# An antibody Fv against a Bacillaceae DUF4176 protein

The target was a DUF4176 domain-containing protein from Bacillaceae: MLLKKNYLPVGSVVGLYNDSRRLLVIGRQMFSETNHVIRDYAAVDYPNGFTDPKEQLVLFNKQDIEVVYHYGYVDQKELQLDELLTEAEAGKKENKEQ

The starting antibody Fv, numbered sequentially along each chain, was: VH: QVQLQHSGGGLEQPGGSLRISCAASGFDVDNYAMSWVRQAPGKGLQWVSTIGAFDDLTHYADSVRGRFTVSRDTSKNMVYLQMNSLRVEDTALYYCVKYNTRSTFWGQGTLVTVSS VL: DIQMTQSPATLSVSPGETVTLSCRASQSISSRLAWYRHKAGQAPMILVSGKGTRASGAPARFSGSGYGTEFTLTITSLQSEDFAVYYCLQVASYPFTFGQGTKVEVK

Predicted starting complex, target first:
Amino acid sequence: MLLKKNYLPVGSVVGLYNDSRRLLVIGRQMFSETNHVIRDYAAVDYPNGFTDPKEQLVLFNKQDIEVVYHYGYVDQKELQLDELLTEAEAGKKENKEQ
Amino acid sequence: QVQLQHSGGGLEQPGGSLRISCAASGFDVDNYAMSWVRQAPGKGLQWVSTIGAFDDLTHYADSVRGRFTVSRDTSKNMVYLQMNSLRVEDTALYYCVKYNTRSTFWGQGTLVTVSS
Amino acid sequence: DIQMTQSPATLSVSPGETVTLSCRASQSISSRLAWYRHKAGQAPMILVSGKGTRASGAPARFSGSGYGTEFTLTITSLQSEDFAVYYCLQVASYPFTFGQGTKVEVK
Repeated sequence: MLLKKNYLPVGSVVGLYNDSRRLLVIGRQMFSETNHVIRDYAAVDYPNGFTDPKEQLVLFNKQDIEVVYHYGYVDQKELQLDELLTEAEAGKKENKEQ
Repeated sequence: QVQLQHSGGGLEQPGGSLRISCAASGFDVDNYAMSWVRQAPGKGLQWVSTIGAFDDLTHYADSVRGRFTVSRDTSKNMVYLQMNSLRVEDTALYYCVKYNTRSTFWGQGTLVTVSS
Repeated sequence: DIQMTQSPATLSVSPGETVTLSCRASQSISSRLAWYRHKAGQAPMILVSGKGTRASGAPARFSGSGYGTEFTLTITSLQSEDFAVYYCLQVASYPFTFGQGTKVEVK
């Protein structure tokens, strides 16, 4: 995790700046159809989870995170995925900061 | 019980260096965005730097970028601000801040004075 | 950088009055704003954030509103500890920026 992981694992619970919700991370590098950019994370409300398939996912970037309440489960499959996400990140990071 | 204990403030000359520290108890510094905010004598509050939760991304005010470095040591539960190439304008009371939407907590601050 | 402009710069009022402080952002910050009270000799205290969420320990007489670029803090029935300097802070975009402050002083 510390030196090797670039993204929080799915199942992590976070809070964002000036947002009172707790958010359950369910995806990484999610394409936003509204803005045509990749966001670092996709999340739903904690503890409710995904209860209405028509509700929008909460999309945000690494710098939006104010607190990590819970670090999700990590095994070798998650570590391998984190490496793939890291390899994909380069040009996408520049777009997210705009 | 959240506590933030400051140390490392003091007097330096222009061009000098100083590291100020913030020891946290009651929470893990790795899980929160942690910031330094300063107030120069007779002036308002100025955000200085932030180190993000989890990923250690760092951000700086324009006036300190390239001279100051924020970091943390999770094994000691400490946050640091390394201040290089100090200027008289850096004289201020420096606060360590734990961000939380409902309960942002500020330490009492440590004074840094830069003068000849 | 996002500039935060507070008004008025100084407000002279009597205890028990209701006052409204303003904070304007140079571009939209959605709801990424917080209000702080700062008495001399003490650490700043968060009062309200976001869409008006009152911070833990903040008195009920403080309420915030606003979205986008215009924000207000309302203090009903001012108490002696409320004579202080108030700051707004945006956390929507780095660098984070404070307003210049509004001093609330006794008339």

All structures and binding outcomes here are predictions from modeled complexes, with nothing measured.

## The loops around target N18, E66 and Y7

The first design combined heavy-chain H59K+T101I. H59 grazed target Q63, while T101, in CDR-H3, hydrogen-bonded to target E66 and the backbone of L16, N18 and D19. The pair was predicted to weaken binding, and the complex could not be modeled reliably. Losing the threonine hydroxyl was a plausible cause, though untested alone.

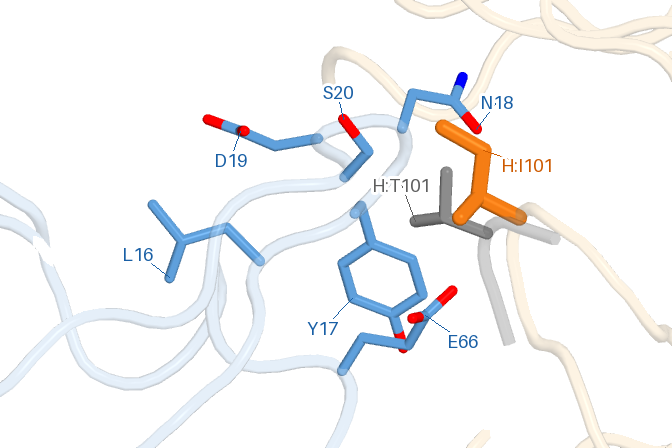
Heavy-chain T101I near target L16–S20 and E66, with the old side chain gray, the new one orange and the target blue. Throughout, dashed lines are the polar contacts of just the one model drawn; a bond that most other predictions lack is treated as absent in the text.

Heavy-chain D30Y replaced a CDR-H1 aspartate that had no lasting contact with the target. Predicted binding weakened. The antibody's placement became uncertain, and the contacts offered no explanation.

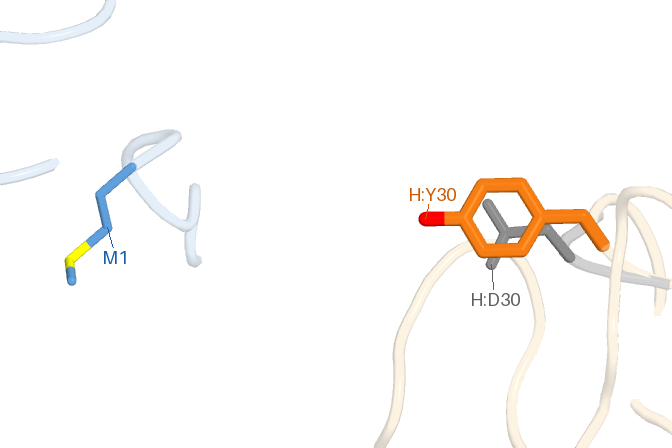
Heavy-chain D30Y beside target M1.

Light-chain S49G+G50S exchanged neighbors at the start of CDR-L2, where S49 rested against target N18 and G50 brushed it. This was predicted to weaken binding, with no dependable arrangement emerging. Moving the glycine may have altered the backbone shape beside N18.

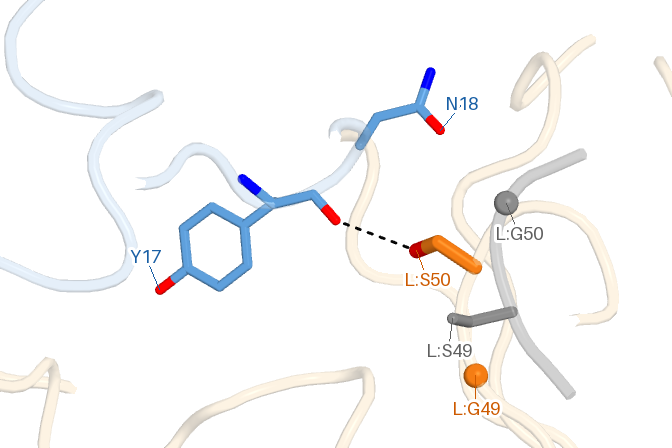
Light-chain S49G+G50S with target Y17 and N18.

Heavy-chain F54I changed a CDR-H2 ring that lay against target M1, Y7, L8 and Y71. The swap was predicted to weaken binding. Although the new contacts were unresolved, a branched side chain probably covered this largely hydrophobic patch less well than a flat ring.

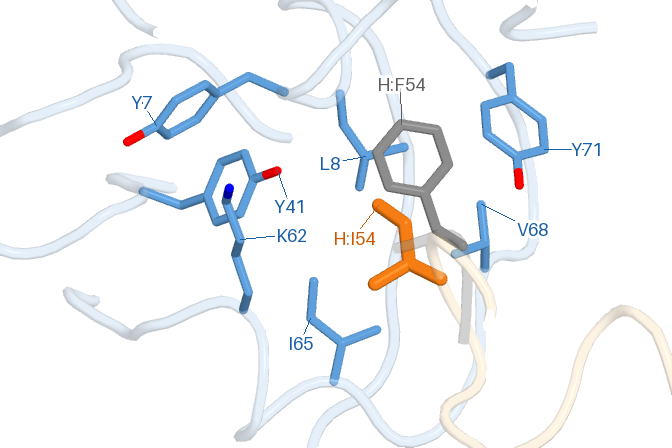
Heavy-chain F54I among target Y7, L8, Y41, K62, I65, V68 and Y71.

In heavy-chain Y32K+N100Q, the original tyrosine leaned on target V67 and the asparagine skimmed E66 and Y69. Weaker binding was predicted, without a trustworthy structure. Lysine may have been a poor partner for the nonpolar valine, but the swaps could not be separated.

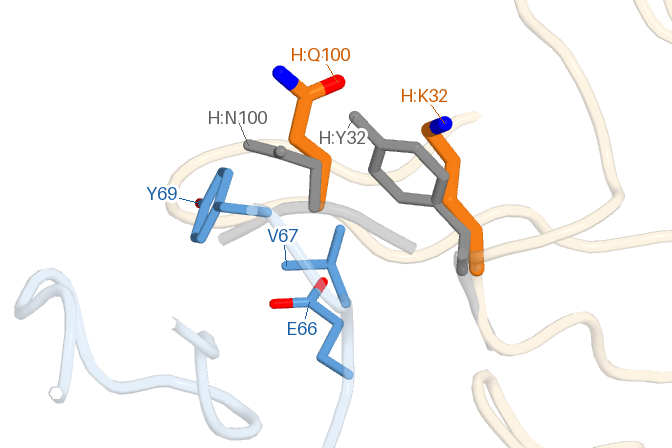
Heavy-chain Y32K+N100Q near target E66, V67 and Y69.

Heavy-chain T101D+light-chain L33N altered the threonine bridging target E66 and the N18 loop, along with a leucine whose backbone bonded to N18. The design was predicted to weaken binding, so the starting Fv remained the baseline. The interface was ill defined, but an aspartate near target E66 and D19 could have been repelled.

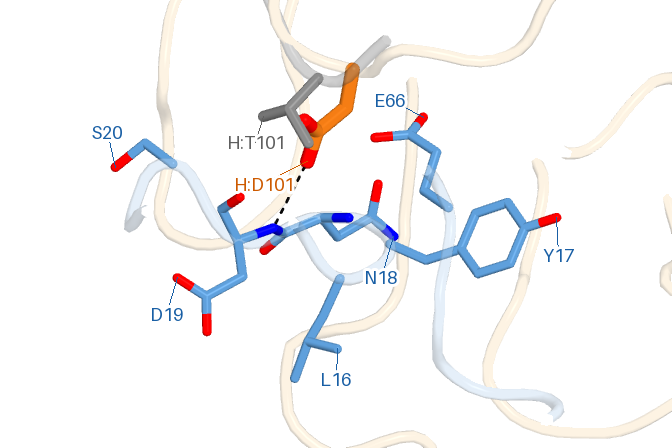
Heavy-chain T101D beside target L16–S20 and E66.

## CDR-H3 and its neighbors at target Y17

Heavy-chain N100L+light-chain R32Y replaced an asparagine at the fringe of target E66 and Y69, and an arginine that lay against Y17, bonded to its backbone and formed a salt bridge with D64. Together they were predicted to strengthen binding greatly, and became the baseline. Heavy-chain L100 packed against target Y17 and bonded to E66 through its backbone, while light-chain Y32 settled on N18. Better packing around this loop apparently outweighed the lost salt bridge, though neither swap could be credited alone.

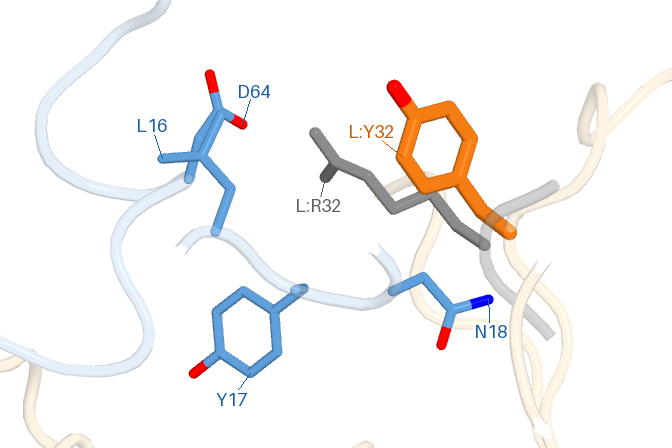
Light-chain R32Y with target L16, Y17, N18 and D64.

Heavy-chain L57G+Y99G+T101H changed a leucine touching target K62, a tyrosine against E66 and V67, and the threonine bonded to N18 and E66. The trio was predicted to weaken binding. Both glycines made little or no contact, and H101 turned to target Y17, keeping only its backbone bond to E66. Lost packing at K62 or the missing threonine bonds could have been responsible.

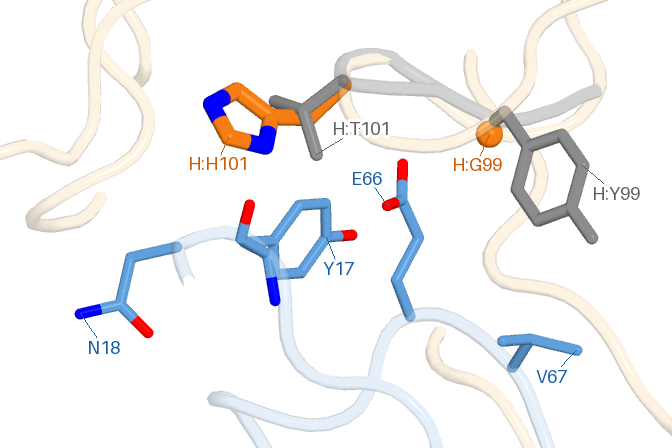
Heavy-chain Y99G+T101H near target Y17, N18, E66 and V67.

Heavy-chain T50N changed a CDR-H2 threonine that scarcely reached target Y17. It was predicted to strengthen binding and was carried forward. N50 hydrogen-bonded to Y17, suggesting that the longer amide reached a partner that threonine could not. Elsewhere, heavy-chain D30 gained a salt bridge with target K4, and light-chain Y94 bonded to the backbone of Q63.

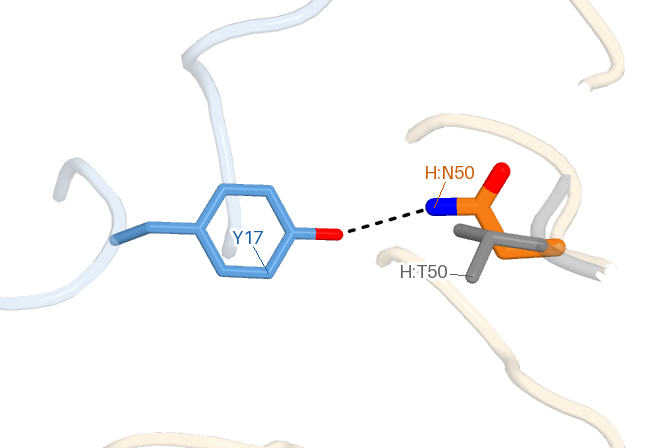
Heavy-chain T50N next to target Y17.

## CDR-H3 and the light chain along target N18–S20

The next design joined heavy-chain Y99G+S103T with light-chain T53R. Of the old residues, only Y99 held steady contacts, with target E66 and V67. Predicted binding strengthened, making this the baseline. G99 only brushed E66, T103 had no steady partner, and R53 just reached target S20. Heavy-chain R102 shifted toward target S20 and R21, losing a salt bridge with E66 and approaching the like-charged R22. These contacts did not readily explain the gain, but the tyrosine was evidently dispensable in this combination.

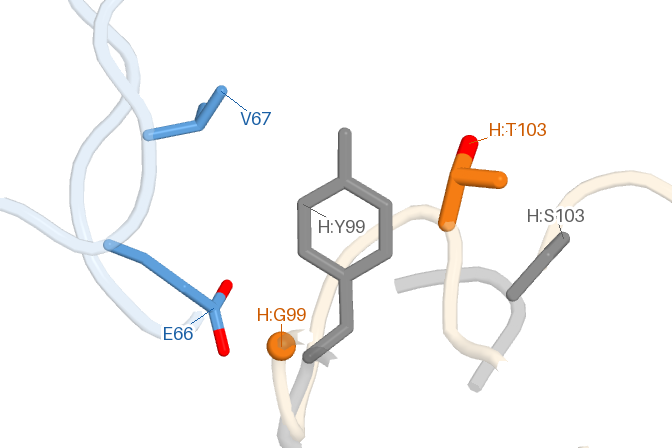
Heavy-chain Y99G+S103T with target E66 and V67.

Heavy-chain R102I+light-chain V91T replaced that arginine, which also touched target G15 and bonded to D19 and Y69, and a CDR-L3 valine lying against Y17 and N18. The pair was predicted to strengthen binding and entered the baseline. I102 nestled among target G15, N18, D19, E66 and V67, keeping the backbone bond to E66. T91 stayed against Y17 and added a hydrogen bond to N18. Compact packing and relief from repulsion by target R22 were plausible reasons.

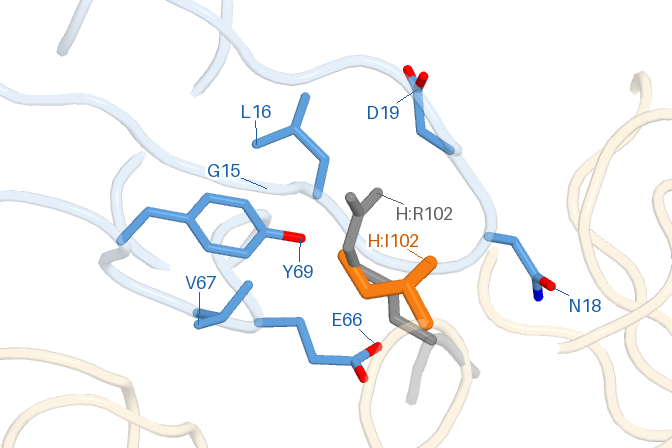
Heavy-chain R102I amid target G15, L16, N18, D19, E66, V67 and Y69.

Heavy-chain D55T came with light-chain R53K+T91V. D55 had grazed target K62, R53 had packed against and bonded to S20, and T91 had engaged Y17 and N18. Predicted binding was essentially unchanged, and the baseline stood. T55 rested on K62, K53 kept a bond to S20, and V91 traded the N18 bond for packing, while light-chain S31 and L33 regained backbone bonds to N18. Unless the swaps offset one another, the hydroxyl at light-chain 91 mattered little.

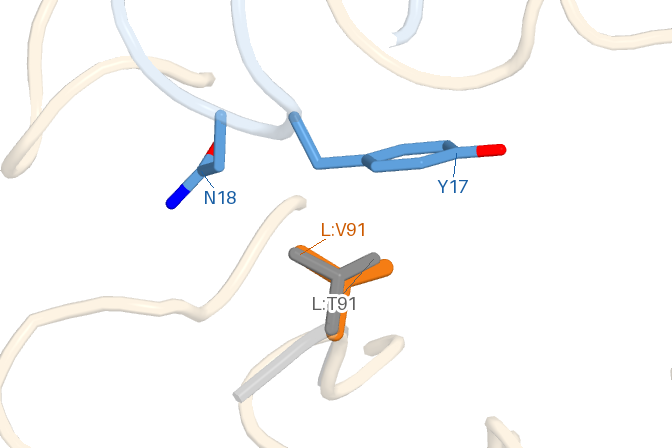
Light-chain T91V beside target Y17 and N18.

Heavy-chain I102Y+light-chain L89S changed the isoleucine lodged between the target's N18 loop and E66 strand, and a leucine in marginal contact with N18. This was predicted to weaken binding. Y102 kept its backbone bond to E66 but packed on S20 instead, and S89 lost touch with the target. Like arginine, tyrosine may have been too long for the space that isoleucine filled.

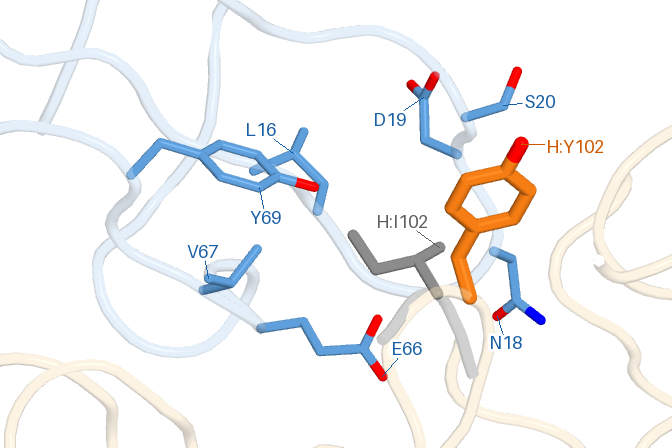
Heavy-chain I102Y near target L16, N18–S20, E66, V67 and Y69.

## CDR-H1 along the target's E66–V68 strand

Heavy-chain N31W+T101H altered an asparagine paired backbone to backbone with target V68, and the threonine linking N18 and E66. The design was predicted to weaken binding sharply. W31 preserved the pairing and added packing on V68 and Y71. H101 lost threonine's bond to the N18 backbone and its side-chain bond to E66, while heavy-chain I102 slipped off N18 and D19. The histidine seemed the likelier culprit, although it was not isolated.

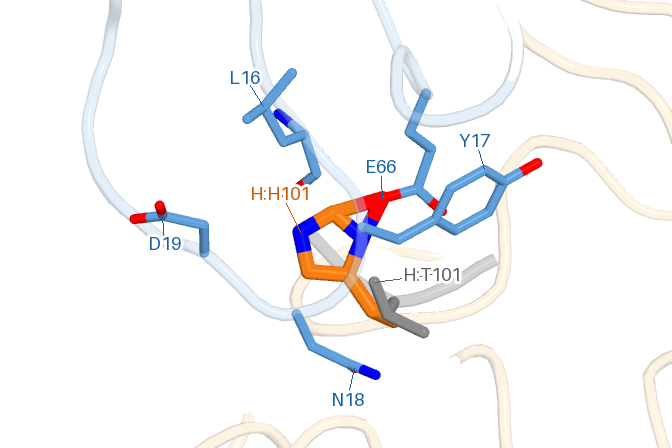
Heavy-chain T101H with target L16–D19 and E66.

Heavy-chain Y32I+light-chain A34Y replaced the tyrosine on target V67 and an alanine at the edge of N18. The prediction was for weaker binding. I32 still covered V67 and Y34 bonded to the backbone of target Y17, but heavy-chain L100 lost Y17 and T101 lost N18. The added light-chain ring may have crowded CDR-H3.

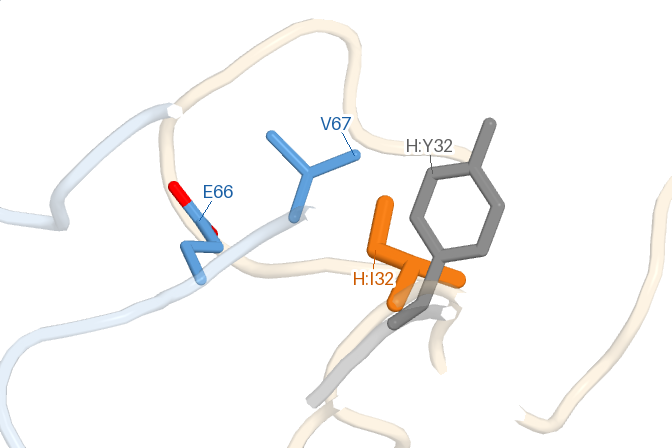
Heavy-chain Y32I beside target E66 and V67.

Heavy-chain N31S shortened the residue whose backbone paired with target V68. It left predicted binding about the same and was not adopted. S31 kept the pairing and added a hydrogen bond to target Y71, which brought no evident advantage.

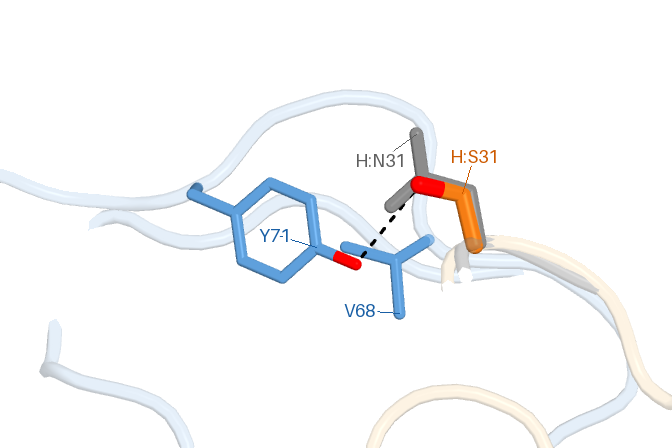
Heavy-chain N31S near target V68 and Y71.

Heavy-chain N31D+A33L changed that same asparagine and an alanine that packed against target Y17 and E66 and paired with the E66 backbone. These swaps were predicted to weaken binding. Both backbone pairings survived and D31 bonded to Y71, but heavy-chain N50 lost its bond to target Y17 and L100 its packing there. The larger leucine may have disturbed the fit around Y17, though the new charge could also have contributed.

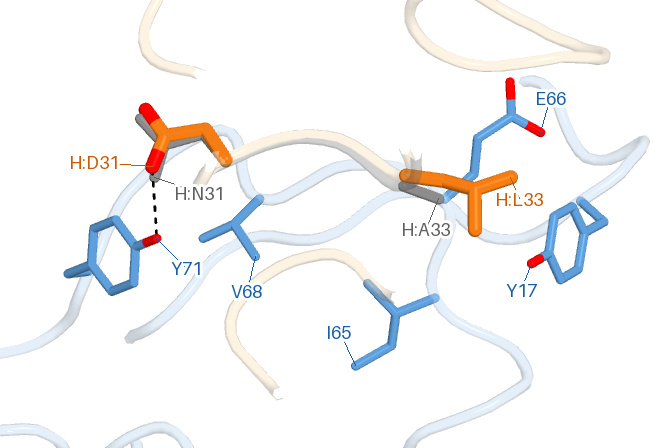
Heavy-chain N31D+A33L with target Y17, I65, E66, V68 and Y71.

Heavy-chain N31Y put a ring on the residue paired with target V68. Predicted binding held roughly level, and the baseline was retained. Y31 kept the pairing and packed against target L2, V68 and Y71. As with serine, the result suggested that the backbone mattered more here than the side chain.

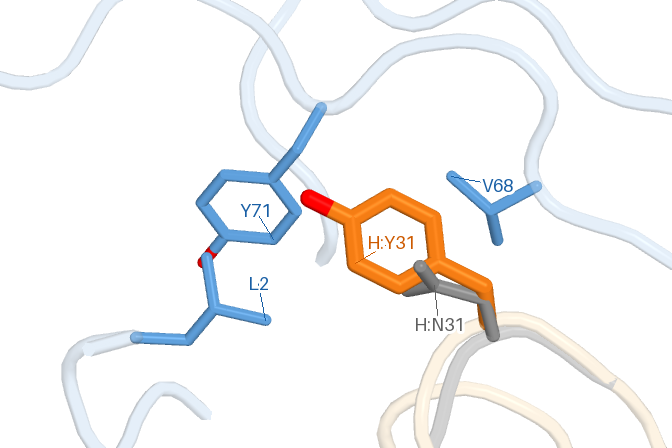
Heavy-chain N31Y among target L2, V68 and Y71.

## The whole interface

The best design carried heavy-chain T50N+Y99G+N100L+R102I+S103T and light-chain R32Y+T53R+V91T. It was predicted to bind far more strongly than the starting Fv, through a confidently modeled interface.

Its sequence was: VH: QVQLQHSGGGLEQPGGSLRISCAASGFDVDNYAMSWVRQAPGKGLQWVSNIGAFDDLTHYADSVRGRFTVSRDTSKNMVYLQMNSLRVEDTALYYCVKGLTITTFWGQGTLVTVSS VL: DIQMTQSPATLSVSPGETVTLSCRASQSISSYLAWYRHKAGQAPMILVSGKGRRASGAPARFSGSGYGTEFTLTITSLQSEDFAVYYCLQTASYPFTFGQGTKVEVK

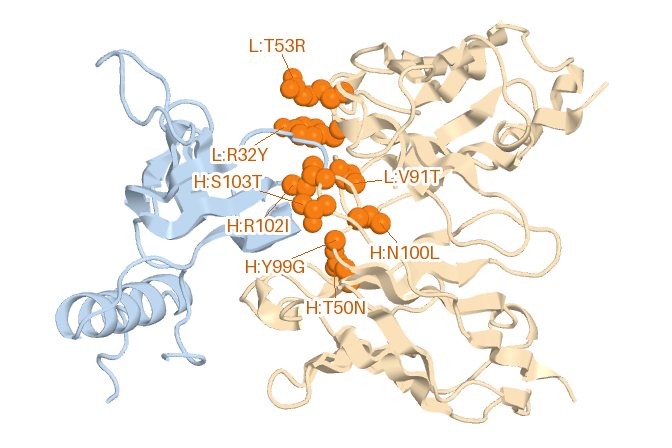
The final complex, with the target pale blue, the antibody pale orange and side chains that differ from the start as orange spheres.

The predictions favored a binder that gripped both the target's E66–V68 strand and its Y17–S20 loop. The strand was held largely by backbone hydrogen bonds, from heavy-chain 31, 33 and 100–103. Position 31 accepted asparagine, serine or tyrosine, while the best design kept tyrosine at 32, over target V67, and a small alanine at 33.

Around target Y17, the predictions favored a hydrogen-bonding asparagine at heavy-chain 50, with packing from heavy-chain L100, light-chain F96 and a small branched residue at light-chain 91. Target N18 was met by light-chain Y32 and the backbone of light-chain G50. Between loop and strand, the preferred heavy-chain residues were a small hydroxyl-bearing threonine at 101 and a compact, nonpolar isoleucine at 102. The target's Y7, L8 and Y71 patch favored the aromatic ring of heavy-chain F54.

The predictions argued against replacing heavy-chain T101, placing long side chains at heavy-chain 102, and adding bulk at heavy-chain 33 or light-chain 34, although all of that evidence came from combined swaps. Extra contacts at the rim brought little predicted benefit, and did not make up for disturbing the fit around target Y17, N18 and E66.